# Mutating a nanobody against a Flavobacteriales ACT domain-containing protein

Target sequence: MKMKWLISVSQGSIHKVTESLEKKGVKVLDVLEMINVIIVEPDNSLVSEIKAIEGVENVEEERNINI

Starting nanobody, numbered sequentially: QVQLQESGGGLVQPGGSLRLSCAASGRLSDDYYSSWFRQAPGKEREFVAVASSRSGATFYADSVQGRFTVSRDDAKNTVYLQMNSLKPEDTAVYYCAILELLSSGGQKVYWGQGTQVTVSS

This is the structural model for those sequences.
């Protein structure tokens, strides 16, 4: 099973952030515009670049139950 | 359509626990995200947690990681937020939201009315 990443974005920035992700070669899986969330395939080589995109508030890994 | 009813909020002491419920009335597709947001007085609404119905994957904001857990009961059409080790900073109105992915490629979102959580000694 492939993990996914969740990118939370500031209000009004989701389209700009999505565009920036695609330009960087990040594979965007879902754009959840109405809740300001983008789901992407992980790419550890781009984590710092993704976090630096204007409008990105957080990057979280897909998780199951943590004990 | 789908209506959401939140419950389980209240007043609790620091270190305490609460379990929020979000009951959905109506039929949801097989492909949706269930989520929780919160808004403290004078602040913008912020992301708390989201879960995928299809994969069961969950995501949490850094501020709640390790303390909050999302779960669901498909038979009851209800999503839960278990909140442990509560802090005064968790005081907010908590909103449930369900984002439904449509086969046509569109999205539909449903919001609850909110439930107050107050963490205070």
């Amino acid at each position: 099973m492939k993990m996914k990443w969740l990118i939370s974005v500031s209000q009004g920035s989701i389209h700009k952030v999505t565009e920036s992700l695609e330009k960087k070669g990040v594979k965007v899986l879902d754009v959840l515009e109405m809740i300001n969330v983008i789901i992407v395939e992980p790419d550890n080589s781009l984590v710092s670049e993704i976090k630096a995109i204007e409008g990105v508030e957080n990057v979280e890994e897909e998780r199951n139950i943590n004990i | 359509q789908v209506q959401l009813q939140e419950s389980g909020g209240g007043l609790v002491q620091p270190g305490g626990s609460l379990r929020l419920s979000c009951a959905a009335s109506g039929r949801l597709s097989d492909d949706y995200y269930s989520s929780w947001f919160r808004q403290a007085p004078g602040k913008e609404r912020e992301f708390v947690a989201v879960a995928s119905s299809r994969s069961g994957a969950t995501f949490y904001a850094d501020s709640v990681q390790g303390r909050f857990t999302v779960s669901r009961d498909d038979a009851k059409n209800t999503v839960y937020l278990q909140m442990n080790s509560l802090k005064p900073e968790d005081t907010a109105v908590y909103y449930c939201a369900i984002l439904e992915l449509l086969s046509s490629g569109g999205q539909k979102v449903y919001w609850g009315q909110g439930t107050q959580v107050t963490v205070s000694s």

All structures and binding effects here are computed estimates, untested by experiment.

## Round 1: Val50Leu + Thr58Ala

In the binder's CDR2, Val50 rested against target Leu6, while Thr58 hydrogen-bonded to target Arg63, including a backbone-to-backbone bond. For predicted binding, Val50Leu + Thr58Ala was beneficial, and this design became the current lead.

Leu50 still met Leu6. Ala58 kept the backbone pairing and touched target Ile65, which also gained a backbone bond from binder Gly56 and contact with binder Val70. Binder Phe59 lost contact with target Glu60. Closer packing around Leu6 and Ile65 may explain the gain, though neither mutation was tested alone.

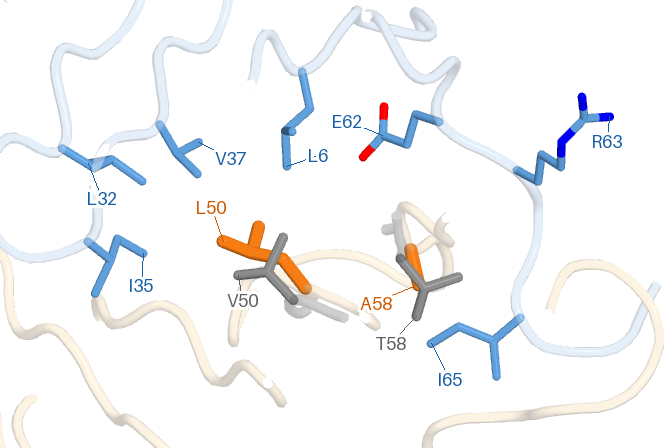
Val50Leu + Thr58Ala near target Leu6, Arg63 and Ile65, with old side chains gray, new ones orange and target residues blue. Here and below, any dashes link polar atoms that lie close in one sampled model; the description keeps to bonds found in a majority of the models.

## Round 2: Phe59Glu + Gln107Gly

Binder Phe59 lay against target Lys4, Trp5, Leu6, Ile39, Glu61 and Glu62. In CDR3, Gln107 hydrogen-bonded to the backbone of target Val31 and Glu33 and touched Leu32. The double mutant was classified as strongly affinity-reducing in the prediction.

No reliable bound arrangement emerged. Glutamate would bring negative charge to a partly hydrophobic, partly acidic patch, and glycine cannot make side-chain hydrogen bonds. Either could have been responsible.

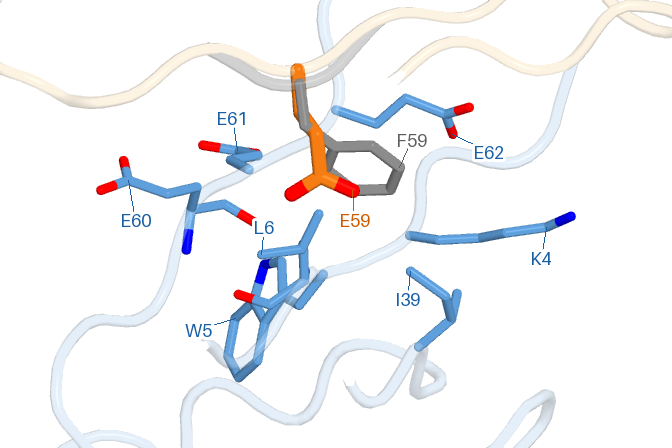
Phe59Glu, overlaid on the earlier design's pose, near target Trp5, Leu6, Ile39 and Glu62.

## Round 3: Phe59Arg

Binder Phe59, on that same patch around target Leu6 and Ile39, was next replaced alone. Phe59Arg greatly weakened predicted binding.

Again the complex could not be modeled with confidence. Although arginine might complement the nearby glutamates, the site probably needed a flat, nonpolar ring more than a charge of either sign.

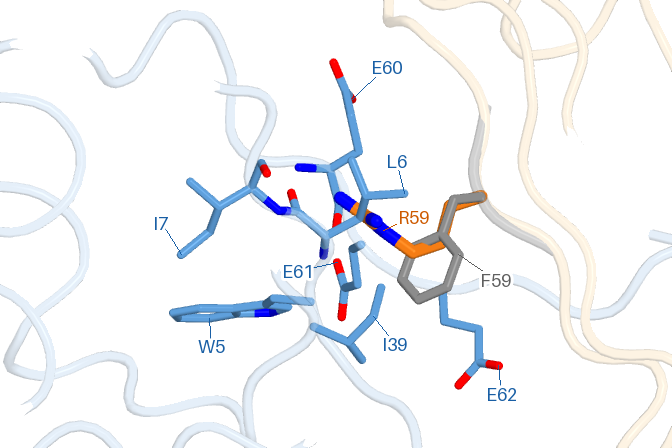
Phe59Arg, overlaid on the earlier design's pose, near target Leu6, Ile39, Glu61 and Glu62.

## Round 4: Leu50Val + Ala57Ser

Binder Leu50 contacted target Leu6, and its CDR2 neighbor Ala57 sat against target Glu62. With both mutations made, recognition of the target was expected to deteriorate.

Val50 still reached Leu6 and Ser57 added a hydrogen bond to Glu62, but binder Val70 lost target Ile65. The shorter valine may have filled its space less well, although serine's share of the decline was unknown.

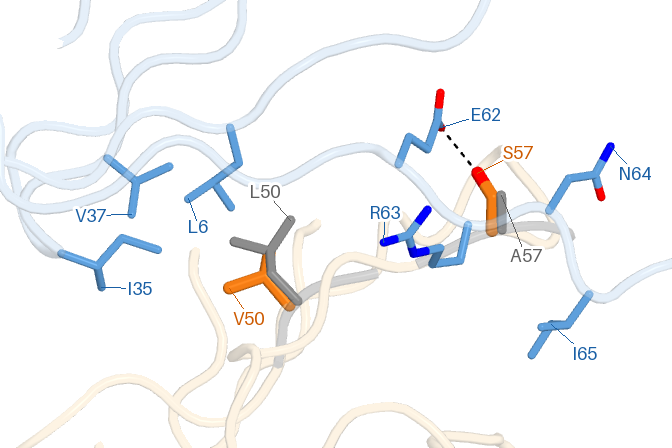
Leu50Val + Ala57Ser near target Leu6, Val37 and Glu62.

## Round 5: Leu50His + Leu99Ala

Both binder leucines made hydrophobic contacts, Leu50 with target Leu6 and CDR3's Leu99 with target Leu32 and Ile35. For modeled binding, the pair of mutations was very harmful.

The variant had no dependable placement on the target. A polar histidine and a much smaller alanine plausibly undermined both hydrophobic contacts, but their effects could not be separated.

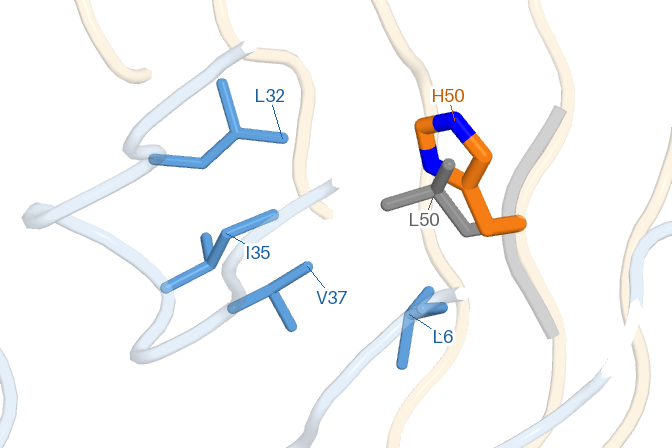
Leu50His, overlaid on the earlier design's pose, near target Leu6, Leu32, Ile35 and Val37.

## Round 6: Ser35Val

Ser35, in the binder's CDR1, only grazed target Ile35. The Ser35Val mutant fell into the predicted affinity-reducing class.

Valine came no closer to real packing, and target Ile65 lost its contacts with binder Gly56 and Val70. The branched side chain may have nudged the binder out of position, but the local contacts offered no explanation.

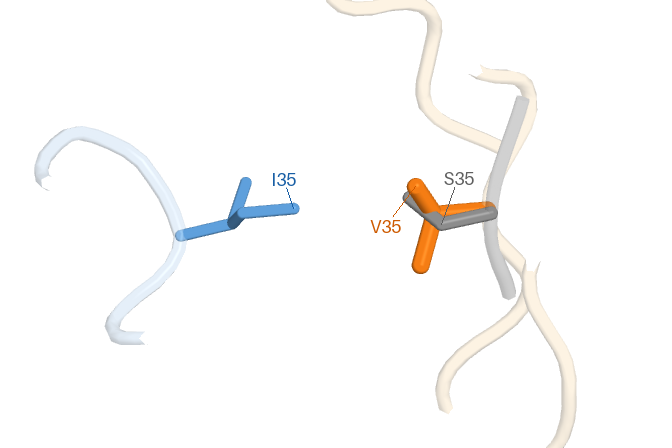
Ser35Val beside target Ile35.

## Round 7: Leu101Gln

Leu101, in the binder's CDR3, brushed target Asp30 and Leu32. Leu101Gln weakened computed binding.

Gln101 formed a hydrogen bond to Asp30. However, binder Gly56 and Val70 lost target Ile65, and binder Gln65 lost a hydrogen bond to target Arg63. A new bond at the edge, where water competes for polar groups, apparently did not offset those losses.

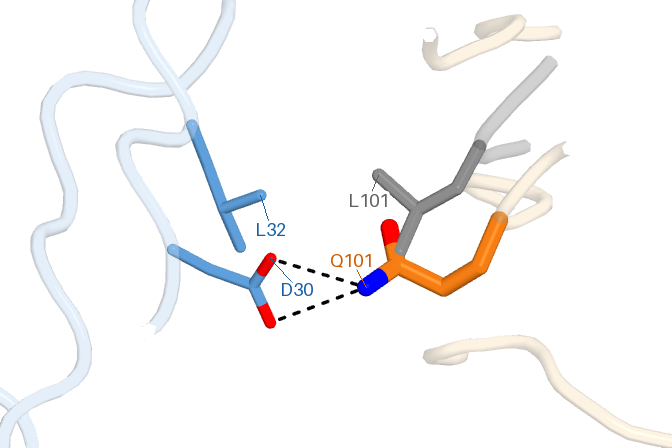
Leu101Gln near target Asp30 and Leu32.

## Round 8: Ala57Phe + Ala58Gly

Binder Ala57 touched target Glu62, while Ala58 paired with the backbone of target Arg63 and contacted Ile65. With these mutations, recognition was predicted to continue essentially unaltered, so the current lead stayed.

Phe57 spread across target Met3, Glu62, Arg63 and Asn64. Gly58 kept the backbone pairing but gave up Ile65, and binder Gln65 lost its bond to Arg63. Gains and losses may have canceled.

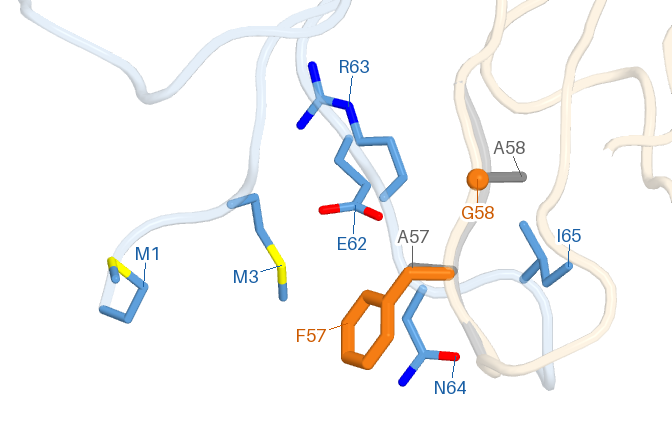
Ala57Phe + Ala58Gly near target Met3, Glu62, Arg63, Asn64 and Ile65.

## Round 9: Ser55Ala

Ser55, in the binder's CDR2, made only marginal contact with target Glu62. For predicted binding, Ser55Ala was inconsequential, and it was not kept.

Alanine's contact was just as faint, suggesting that the hydroxyl had contributed little.

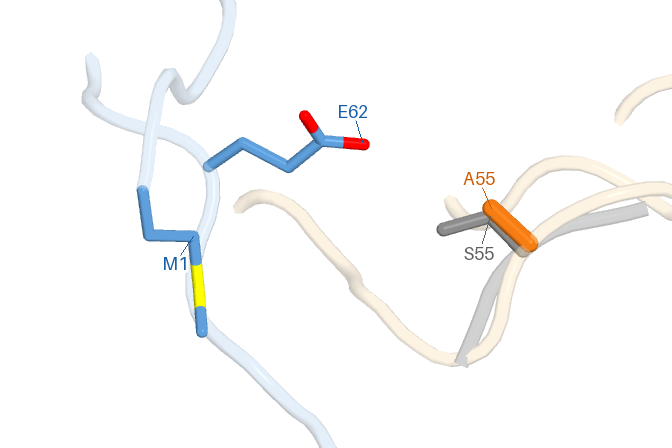
Ser55Ala near target Met1 and Glu62.

## Round 10: Val109Gly

Val109, in the binder's CDR3, leaned on target Met34. The prediction classified Val109Gly as strongly affinity-enhancing, making it the current lead.

Gly109 hardly reached Met34, but binder Leu99 and Trp111 now packed against it. Binder Gln107 lost its contact with target Leu32 and its bond to the Glu33 backbone. Removing the valine probably let the methionine settle against larger hydrophobic partners. A side chain can make a contact and still obstruct a better one.

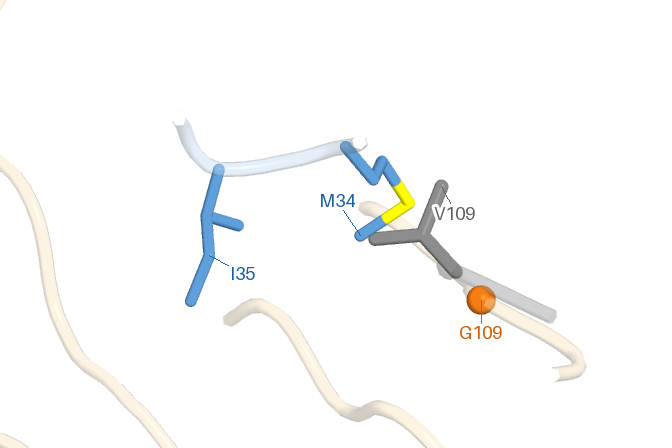
Val109Gly near target Met34 and Ile35.

## Round 11: Gly56Arg + Leu99Ile

Binder Gly56 shared a backbone hydrogen bond with target Ile65, and binder Leu99 contacted target Leu32, Met34 and Ile35. Together, the mutations strengthened modeled binding, and both entered the current lead.

Ile99 kept the same partners. Arg56 only skimmed Ile65, which also lost binder Ala58, while binder Glu44 no longer lay close to the like-charged target Glu57. A better isoleucine fit or reduced repulsion could have helped, but the contacts did not settle the cause.

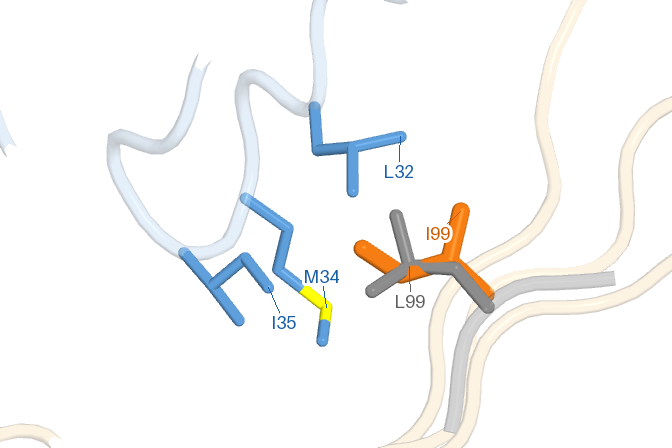
Leu99Ile near target Leu32, Met34 and Ile35.

## Round 12: Ala58Asp

Binder Ala58 now engaged the target through its backbone bond with Arg63. With Ala58Asp, recognition was expected to deteriorate.

The backbone bond survived, and aspartate formed no salt bridge with the arginine. The unchanged contacts did not explain the decline, though an unpaired charge at an interface can be costly to strip of water.

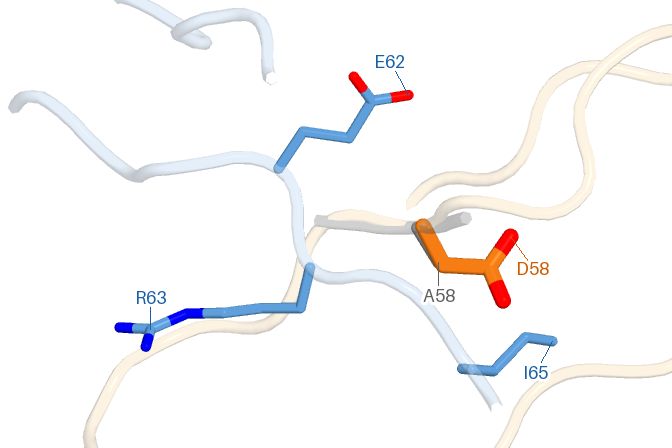
Ala58Asp near target Glu62, Arg63 and Ile65.

## Round 13: Ala58Asp + Phe59Trp

This round changed both binder Ala58, paired with target Arg63, and Phe59, on the patch around target Leu6. For computed binding, the combination was harmful.

Asp58 kept the backbone bond. Trp59 hydrogen-bonded to the backbone of target Lys4 and reached Glu60 but lost Trp5. Binder Tyr60 gained contact with Arg63, and binder Ser55 lost a hydrogen bond to target Glu62. Since Ala58Asp alone was unfavorable, tryptophan could not be blamed, but it provided no rescue.

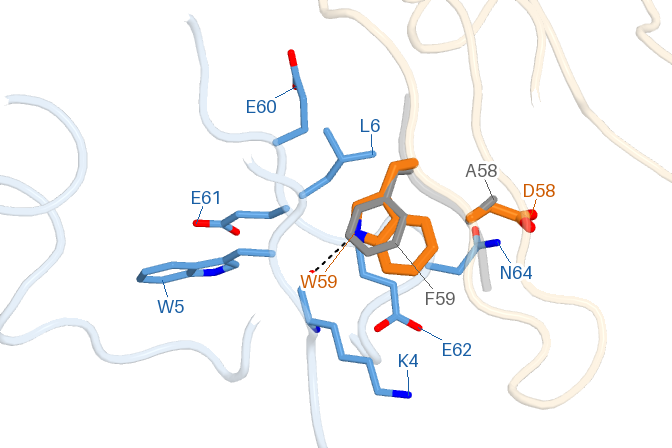
Ala58Asp + Phe59Trp near target Lys4, Trp5, Leu6, Glu60 and Glu62.

## Round 14: Ser55Asp + Arg56Gly

In the current lead, binder Ser55 hydrogen-bonded to target Glu62, and Arg56 lightly touched target Ile65. The double mutant was predicted to be affinity-neutral and was not adopted.

Asp55 formed a salt bridge with target Lys4, Gly56 had no stable partner, and binder Tyr60 met target Arg63. Trading one polar link for another seemed to matter little. Arginine's apparent dispensability hinted that Leu99Ile had driven round 11, although Asp55 could have masked a loss.

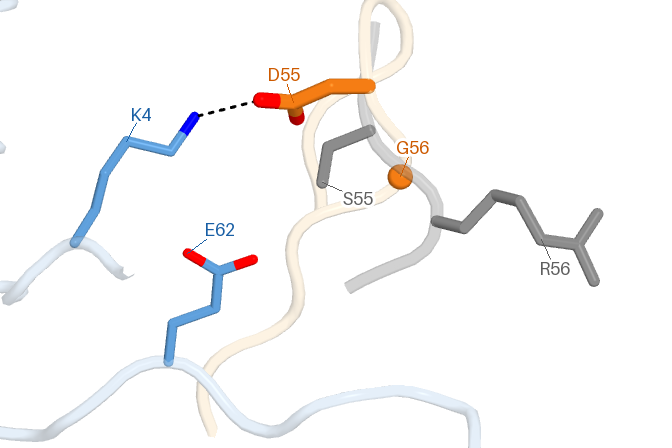
Ser55Asp + Arg56Gly near target Lys4 and Glu62.

## Round 15: Ser55Asp + Ala58Asp

Binder Ser55, bonded to target Glu62, was now mutated along with Ala58, the backbone partner of target Arg63. These two aspartates weakened predicted binding.

Asp55 again bridged to target Lys4, Asp58 held the backbone bond, and binder Tyr60 touched Arg63. Every variant carrying Asp58 had fared worse than the current lead, making it the likelier cause.

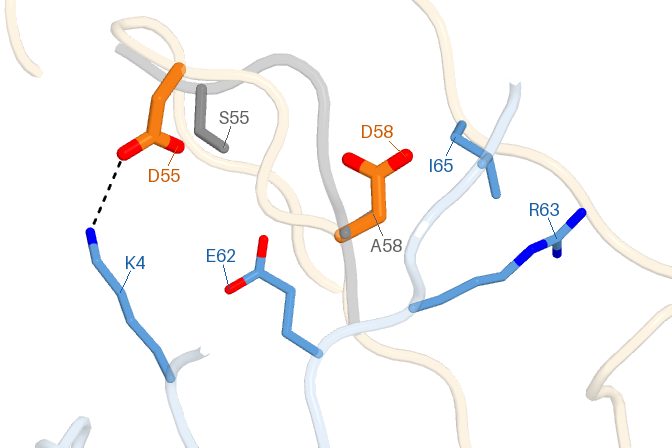
Ser55Asp + Ala58Asp near target Lys4, Glu62, Arg63 and Ile65.

## Round 16: Phe59Tyr + Gly109Phe

Binder Phe59 covered the patch around target Leu6, while Gly109 lay just within reach of target Met34. With both replaced, modeled recognition deteriorated sharply.

Tyr59 retained the phenylalanine's partners. Phe109 contacted target Met34 and Ile35, but binder Ile99 lost target Leu32 and Met34, and binder Trp111 also lost Met34. As with valine, bulk at position 109 probably blocked better packing, though a cost from tyrosine's hydroxyl could not be excluded.

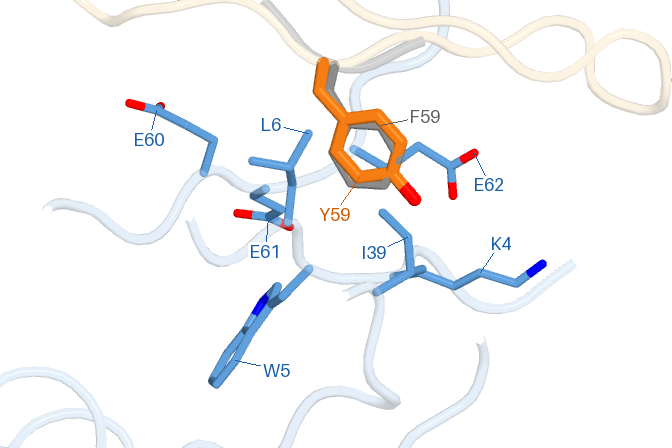
Phe59Tyr near target Lys4, Trp5, Leu6, Ile39 and Glu62.

## Round 17: Tyr33Phe + Gln107Arg

Tyr33, in the binder's CDR1, hydrogen-bonded to target Asp30 and lay against Asp30, Leu32 and Ile39. Binder Gln107 bonded to the backbone of target Val31. For predicted binding, changing both was very harmful.

No trustworthy complex was obtained. Phenylalanine lacks the hydroxyl that suited Asp30, and the longer, charged arginine may have fitted poorly against the target's backbone. Neither explanation was tested separately.

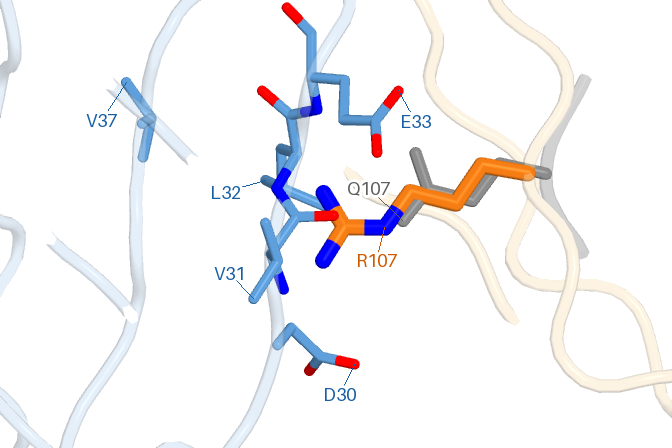
Gln107Arg, overlaid on the earlier design's pose, near target Asp30, Val31, Leu32 and Glu33.

## The final design

The best design was the lead from round 11, carrying Val50Leu + Gly56Arg + Thr58Ala + Leu99Ile + Val109Gly. Its interface was confidently modeled, and it was predicted to bind far better than the starting nanobody.

Final sequence: QVQLQESGGGLVQPGGSLRLSCAASGRLSDDYYSSWFRQAPGKEREFVALASSRSRAAFYADSVQGRFTVSRDDAKNTVYLQMNSLKPEDTAVYYCAIIELLSSGGQKGYWGQGTQVTVSS

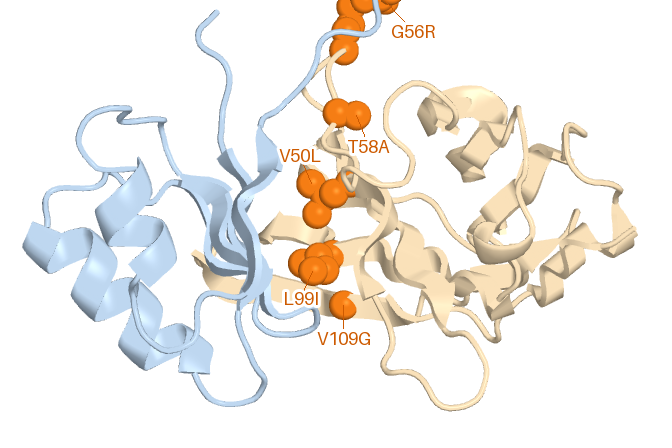
The final complex, with the target pale blue, the binder pale orange and side chains differing from the start as orange spheres.

## What this target wants from a binder

The predictions favored nonpolar coverage of two neighboring target patches. Around target Leu6 and Ile39, the preferred binder residues were Phe59 and Leu50, supported by Phe47. Target Leu32, Met34 and Ile35 suited a branched hydrophobic residue at binder position 99, with framework Trp111 and Phe37 adding cover. Glycine at binder position 109, apparently leaving room for Met34, gave the largest predicted gain.

The favored designs also kept the hydrogen bonds from binder Tyr33 to target Asp30 and from binder Gln107 to the target Val31 backbone, although neither residue was changed alone. A small, uncharged residue suited binder position 58, whose backbone paired with target Arg63. Binder positions 55 to 57 appeared more tolerant.

The predictions argued against charge at binder position 59, aspartate at 58, bulk at 109, valine at 35 and glutamine at 101. They favored preserving close hydrophobic packing over adding peripheral hydrogen bonds or salt bridges.